Client: How does a nanobody grip a site where strand backbone, a helix with small side chains and an acidic loop lie side by side? My target is fluoroacetyl-CoA thioesterase from Actinomycetes.

Target sequence: MVRISESAVHARSEWVVEPDDCASRWGNTGLEVLSTPAILGRMEKLCADALAGHLDDGEMTVGVEAVLHHRAPTPVGARVRYRVHADRVDRKIRFDFEVHDSAGTLVCDGTHLRAVIEVAGFQAKVSALAVR

Starting nanobody: DVQLVESGGGLVQPGGSLRLSCAASGFTISSYIMGWFRQAPGKEREFIGAIFKGGNYLFYAVSVKGRFTISRDNSKNTLYLQMNSLRPEDTAVYYCAASRSLRYLNSARYDYWGQGTLVTVSS

A model of the two together, with the target as the first chain:
Amino acid sequence: MVRISESAVHARSEWVVEPDDCASRWGNTGLEVLSTPAILGRMEKLCADALAGHLDDGEMTVGVEAVLHHRAPTPVGARVRYRVHADRVDRKIRFDFEVHDSAGTLVCDGTHLRAVIEVAGFQAKVSALAVR
Amino acid sequence: DVQLVESGGGLVQPGGSLRLSCAASGFTISSYIMGWFRQAPGKEREFIGAIFKGGNYLFYAVSVKGRFTISRDNSKNTLYLQMNSLRPEDTAVYYCAASRSLRYLNSARYDYWGQGTLVTVSS
């Protein structure tokens, strides 16, 4: 499908892998490599921040879906680059993402779906769910 | 007093490169979202790209993706725009700007602006 939009989103971030980003934090003791959950967190934050520029006051996005293909290990101290792309910004936004190390290795790739919400209405809904 | 001063503009042939600098004084650029905008004659100001406070997040307009790179040097309090593979449509006055707002595409949300530096791409 061909998509044409001036609303296309492209963003990147770069990080050095820290001990707190590693699989050992998730119960894999002694495994000092970048964890799948840390990739998810960094990727999701990047998508959310990229979309913030496209939103009105009182809006934000929430994650709906993520698919991650974690293809290669990355040790503490290595530099990784996240890249995200969406063809258009609507009430739901589908990202493709890739993560590469400094040698050009594809560390992880996949997709992420986010939905636009009204912050005040969402907070009220959540508060109502917490009432007992 | 807050000041942003762009430099490095000039005349360049299509396919060429330029590096713009934006020296900041009166505030710390790492505490702000720093953006680049451009304005061609008779057109609205156009977002080019932004770098967030921590320096880890970079955002680019589609028109410049893969050709322009934003960076900064916090020790010199200076923002940079590396422009490669320049085209005639890149001809504009280039502005750097600083914002506290996550609405980084919206020029009205930028608190501080430079005076601009002219880039002309012409054969």

Consultant: It has to combine hydrogen bonding, close packing and charge matching. All structures and binding effects here are computational predictions, not measurements. Initially, the binder's CDR2 pairs with the target strand at R12 and E14 and reaches the helix at D49, while CDR3 covers the helix end and the loop around target D57. Numbering is sequential along each chain, with no antibody scheme. Each step modifies the best design so far, the parent sequence.

Client: Binder F52, in CDR2, rests against target D49. Does F52K leave binding intact?

Consultant: No, it is predicted to impair binding severely. The variant has no reliable bound pose. Lysine might seem a natural partner for aspartate, but the ring's packing probably matters more here than a possible charge pair. The parent sequence stays.

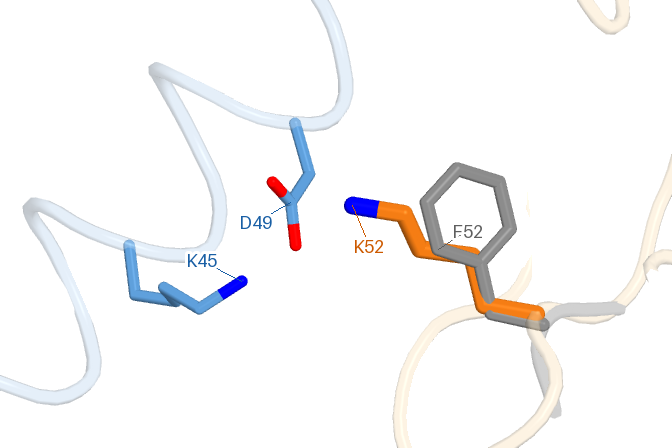
F52K laid onto the parent's pose near target K45 and D49, with the old side chain gray, the new one orange and target residues blue. In every panel, a dashed line is a polar contact in that particular model; the text counts only contacts that most of the models share.

Client: Binder L105, in CDR3, touches target G53 and H54. Is L105V predicted to strengthen or weaken binding?

Consultant: It is predicted to strengthen it, so this becomes the parent sequence. Valine keeps both contacts and adds a backbone hydrogen bond with target G53. Binder Y60 gains one with target H10, though binder L102 loses contact with target A52. The shorter side chain may let the backbones approach more closely.

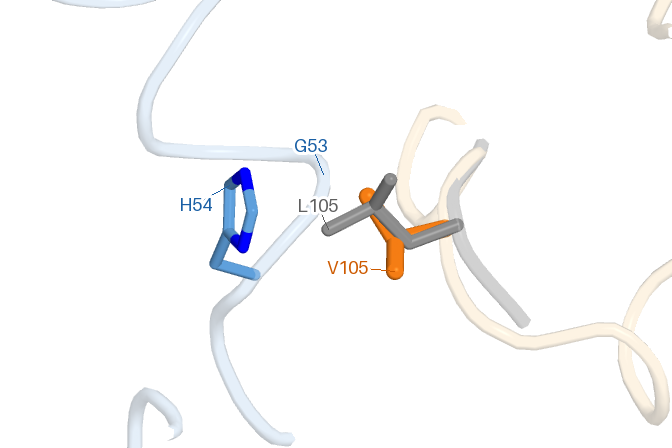
L105V beside target G53 and H54.

Client: In CDR2, F52 touches target D49, L58 lies against target R12 and pairs with its backbone, and F59 contacts target A11, D49 and A50. Do F52R, L58T and F59L together reduce affinity?

Consultant: Yes, predicted affinity drops sharply, and no dependable pose emerges. Removing two aromatic rings plausibly strips the packing from the target helix, although this step cannot apportion blame. None of the mutations is kept.

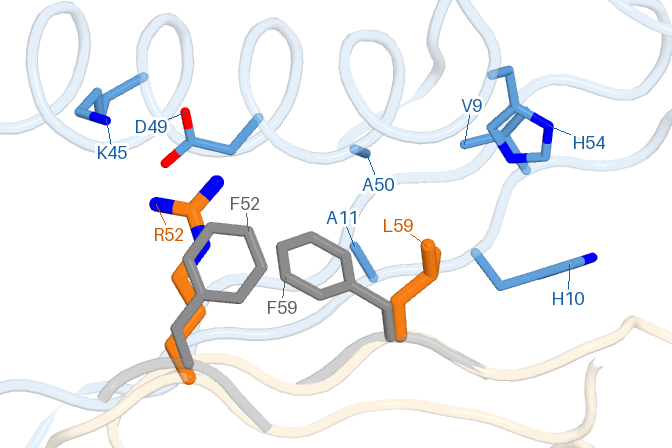
F59L and F52R laid onto the parent's pose, near target A11, D49 and A50.

Client: Take L58A, V105L and D111L. Binder L58 meets target R12, binder V105 meets target G53 and H54, and D111 in CDR3 has no lasting contact. Suppose I claim this variant binds better than the parent sequence. Do you agree?

Consultant: I disagree; it is predicted to bind far worse and is dropped. Alanine keeps the backbone bond to target R12 but loses the packing, while binder Y60 now touches that arginine. Leucine at 105 loses the backbone bond to target G53. Undoing the earlier gain likely explains part of the decline.

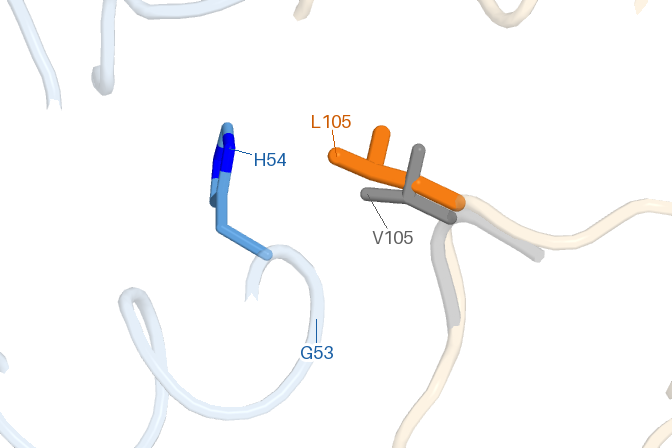
V105L beside target G53 and H54.

Client: In CDR2, N56 hydrogen-bonds twice to the backbone of target E14 and touches W15, Y57 contacts target S13, W15, K45 and L46, and L58 meets target R12. In which direction do N56P, Y57T and L58I push binding?

Consultant: Downward, by prediction, so the parent sequence stands. Proline touches target E14 and W15 without either hydrogen bond, threonine reaches only target L46, and isoleucine keeps just the backbone bond. Binder Y60 also loses its bond to target H10. Proline, which lacks an amide hydrogen, may disturb the strand pairing.

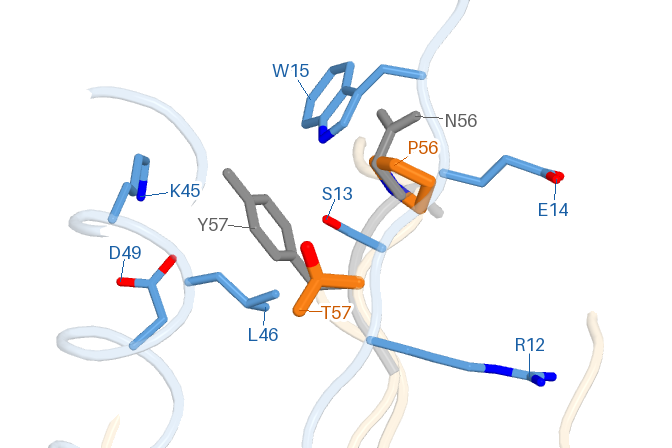
Y57T and N56P near target S13, E14, W15 and L46.

Client: Binder N56 has those bonds to target E14, and L102 in CDR3 shares a backbone bond with target G53. Does combining N56S and L102H leave binding intact?

Consultant: No, modelled binding is impaired, and neither mutation is retained. Serine preserves the backbone pairing and the contact with target W15, but loses the side-chain bond to E14. Histidine keeps its backbone bond and adds contact with target A52. The missing asparagine bond is a plausible cause, though histidine could contribute.

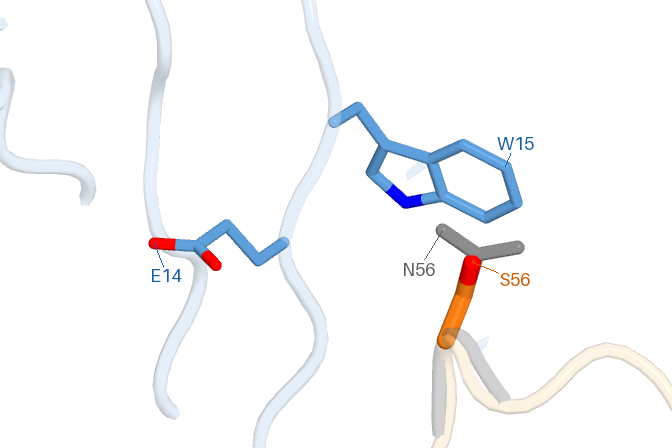
N56S beside target E14 and W15.

Client: Binder Y57 spans target S13, W15, K45 and L46, with binder L58 against target R12. Is Y57V with L58T predicted to strengthen or weaken binding?

Consultant: The prediction is stronger binding, and both join the parent sequence. Valine touches only target S13, and threonine keeps only the backbone bond with target R12, so the contacts don't explain the gain. Beta-branched residues suit strands, which might help, although the earlier threonine and isoleucine pair fared worse alongside proline.

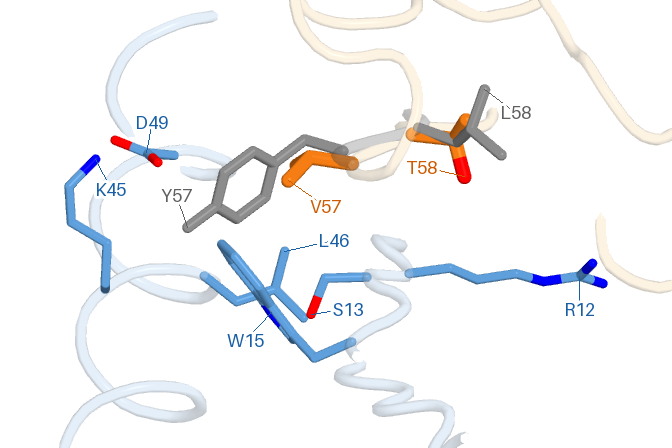
Y57V and L58T near target R12, S13, W15, K45 and L46.

Client: Binder V57 touches target S13. In CDR3, R103 and R109 both form salt bridges with target D57, and R103 also bonds to the backbone of target A52, L55 and D56. Do V57S, R103Y and R109H reduce affinity?

Consultant: Yes, computed affinity falls steeply, with no trustworthy pose, so the variant is discarded. Taking two positive charges away from an acidic loop is the likeliest cause, though the serine's effect cannot be separated.

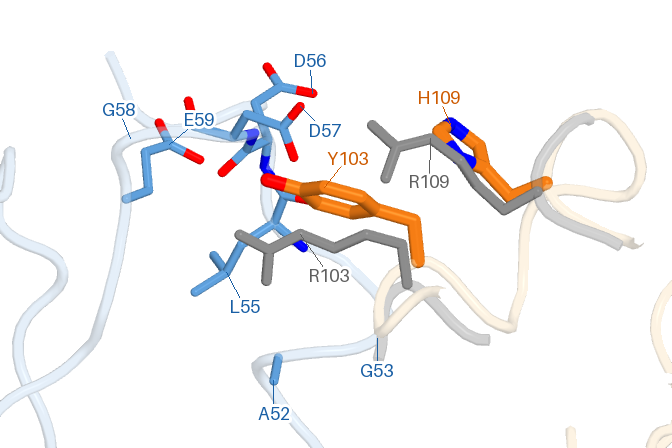
R103Y and R109H laid onto the parent's pose, near target L55, D56, D57 and E59.

Client: R109S alone changes one of the binder arginines paired with target D57. If I call this a better binder, do you agree?

Consultant: I disagree; it is expected to bind worse, so arginine stays. Serine makes no persistent contact. Short and neutral, it presumably cannot replace the salt bridge.

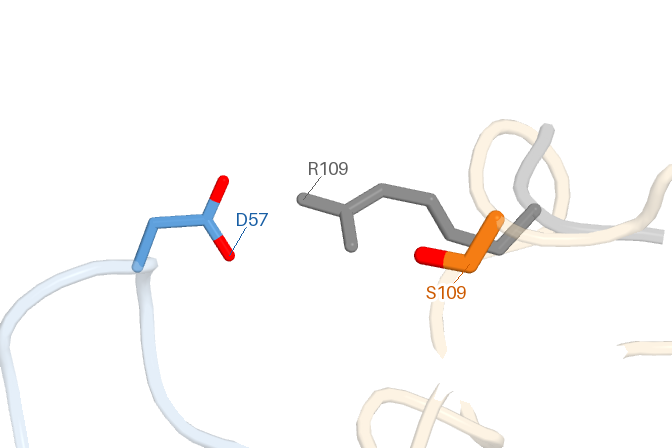
R109S beside target D57.

Client: Binder F52 lies on target D49, binder N56 bonds to target E14, and S99 in CDR3 has no regular partner. Which way do F52K, N56P and S99T push binding?

Consultant: Far downward in the prediction, leaving no credible pose and the parent sequence unchanged. F52K was very damaging alone in an earlier background, so it may suffice here, with proline possibly adding to the harm.

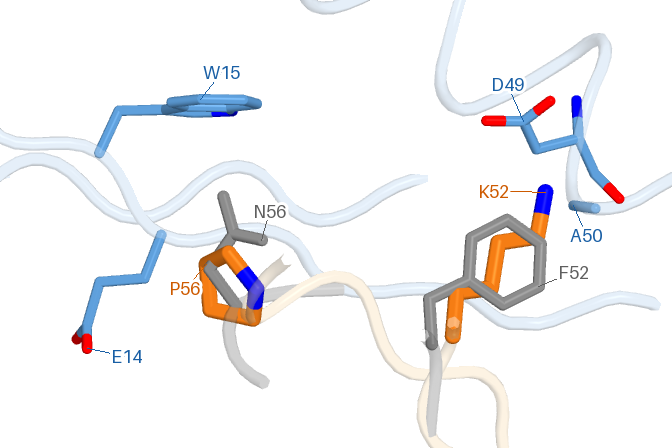
N56P and F52K laid onto the parent's pose, near target E14, W15, D49 and A50.

Client: Binder T58 and L102 make only backbone bonds, to target R12 and G53 respectively, while binder R109 pairs with target D57. Do T58W, L102I and R109K leave binding intact?

Consultant: Yes, and they are predicted to improve it, giving a new parent sequence. Both backbone bonds survive. Tryptophan spreads across target R12, S13 and E14, isoleucine touches target A52, and lysine maintains the salt bridge. The broad indole covering the strand is an appealing explanation, but no mutation here is isolated.

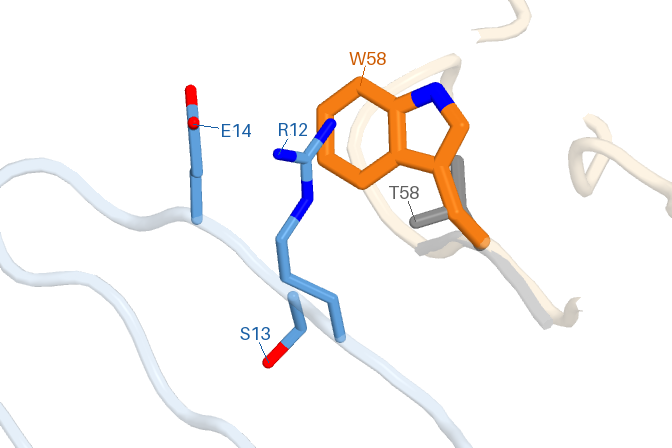
T58W beside target R12, S13 and E14.

Client: Now binder N56 bonds twice to target E14, binder W58 covers target R12 through E14, and binder K109 pairs with target D57. Are N56G, W58L and K109R predicted to strengthen or weaken binding?

Consultant: They are predicted to weaken it greatly and are set aside. Glycine keeps only the backbone pairing, and leucine retains target R12 but misses S13 and E14. Arginine still forms the salt bridge, which suggests the loss comes mainly from a looser hold on the strand.

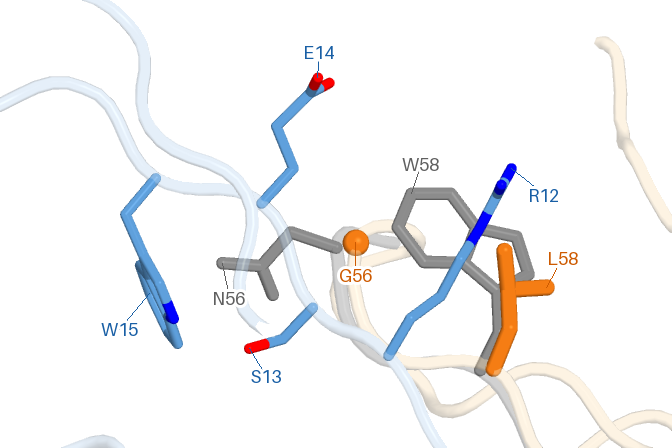
W58L and N56G near target R12, S13, E14 and W15.

Client: Binder R103 now bonds to the backbone of target A52, L55, D56 and E59, leans on L55 and pairs with D57. Does R103Y alone reduce affinity?

Consultant: Yes, predicted affinity decreases sharply, so arginine remains. Tyrosine lies against target L55, D56 and D57 but hydrogen-bonds only to D56, and the salt bridge is gone. Binder V105 also loses its bond to target G53, and binder V62 its contact with target H10. One hydroxyl apparently cannot replace a charged group that donates to several carbonyls.

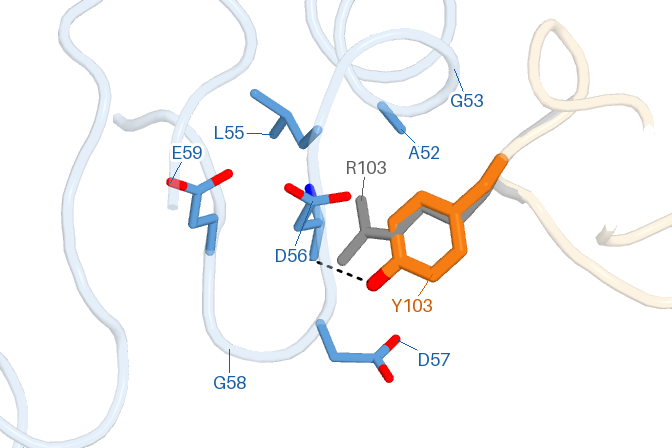
R103Y near target A52, L55, D56, D57 and E59.

Client: Binder V105 sits against target G53 and H54, with a backbone bond to G53. Say I claim V105D beats the parent sequence. Agree or disagree?

Consultant: Disagree; modelled binding is far worse, and valine is kept. Aspartate hydrogen-bonds to target H54 but gives up the packing, and both it and binder I102 lose their backbone bonds to target G53. A carboxylate is probably costly to bury here, especially near an acidic loop.

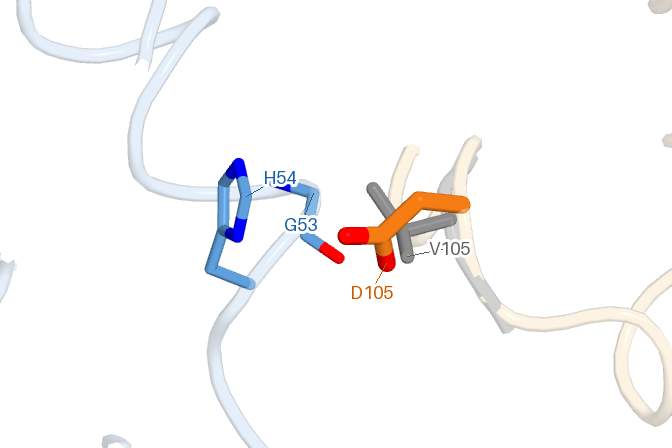
V105D beside target G53 and H54.

Client: Binder F59 nestles among target A11, D49 and A50, and binder V105 against target G53 and H54. In which direction do F59Y and V105H push binding?

Consultant: Steeply downward, as computed, so neither is adopted. The pose shifts, and neither new residue holds a stable contact. Binder F52, W58 and V62 lose their contacts with target D49, S13 and A8, respectively. Both replacements are larger and more polar and may not fit, but either could be responsible.

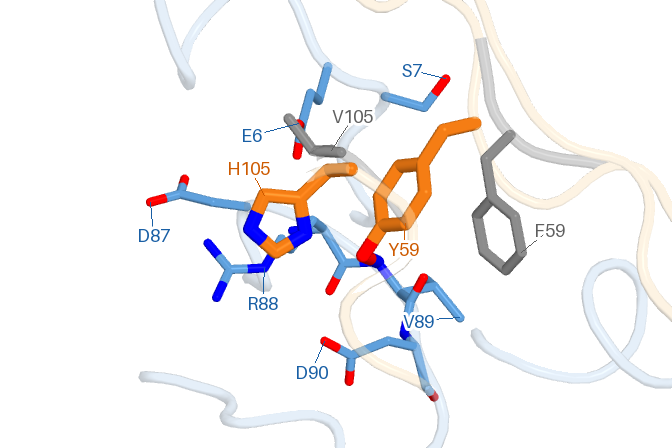
F59Y and V105H with the old binder laid onto the new pose, near target E6, S7 and D87 through D90.

Client: Which design comes out best overall?

Consultant: The one carrying Y57V, L58W, L102I, L105V and R109K relative to the start. It is predicted to bind far better than the starting nanobody, with a confidently modelled interface.

Final sequence: DVQLVESGGGLVQPGGSLRLSCAASGFTISSYIMGWFRQAPGKEREFIGAIFKGGNVWFYAVSVKGRFTISRDNSKNTLYLQMNSLRPEDTAVYYCAASRSIRYVNSAKYDYWGQGTLVTVSS

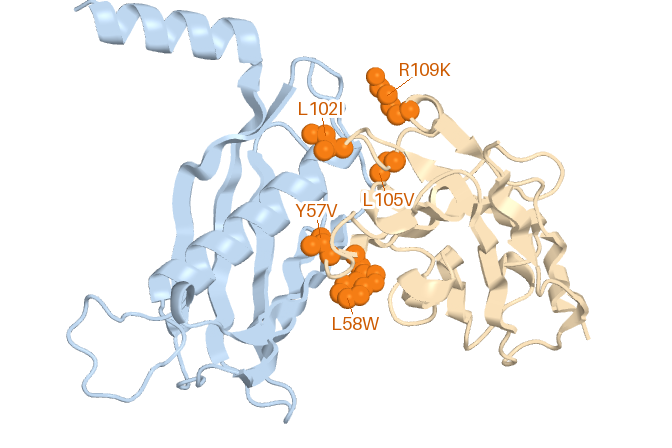
The final complex, with the target pale blue, the binder pale orange and side chains that differ from the start as orange spheres.

Client: So what does this target want from a binder?

Consultant: Along the target strand, the predictions favor backbone pairing through binder positions 56, 58 and 60, with asparagine at 56 for its extra hydrogen bond and tryptophan at 58 for coverage. Valine suffices at 57. These preferences all come from combined mutations.

Against the helix, they favor phenylalanine at binder 52 and, less certainly, 59, plus compact, nonpolar valine at 105. Binder I102 and Y104 also sit there, though 102 never changes alone and 104 is untested. At the acidic loop, they favor arginine at binder 103 and a positive side chain, lysine or arginine, at 109.

They argue against positive charge at binder 52, replacing the asparagine at 56, larger or acidic residues at 105, and removing either charge that faces target D57.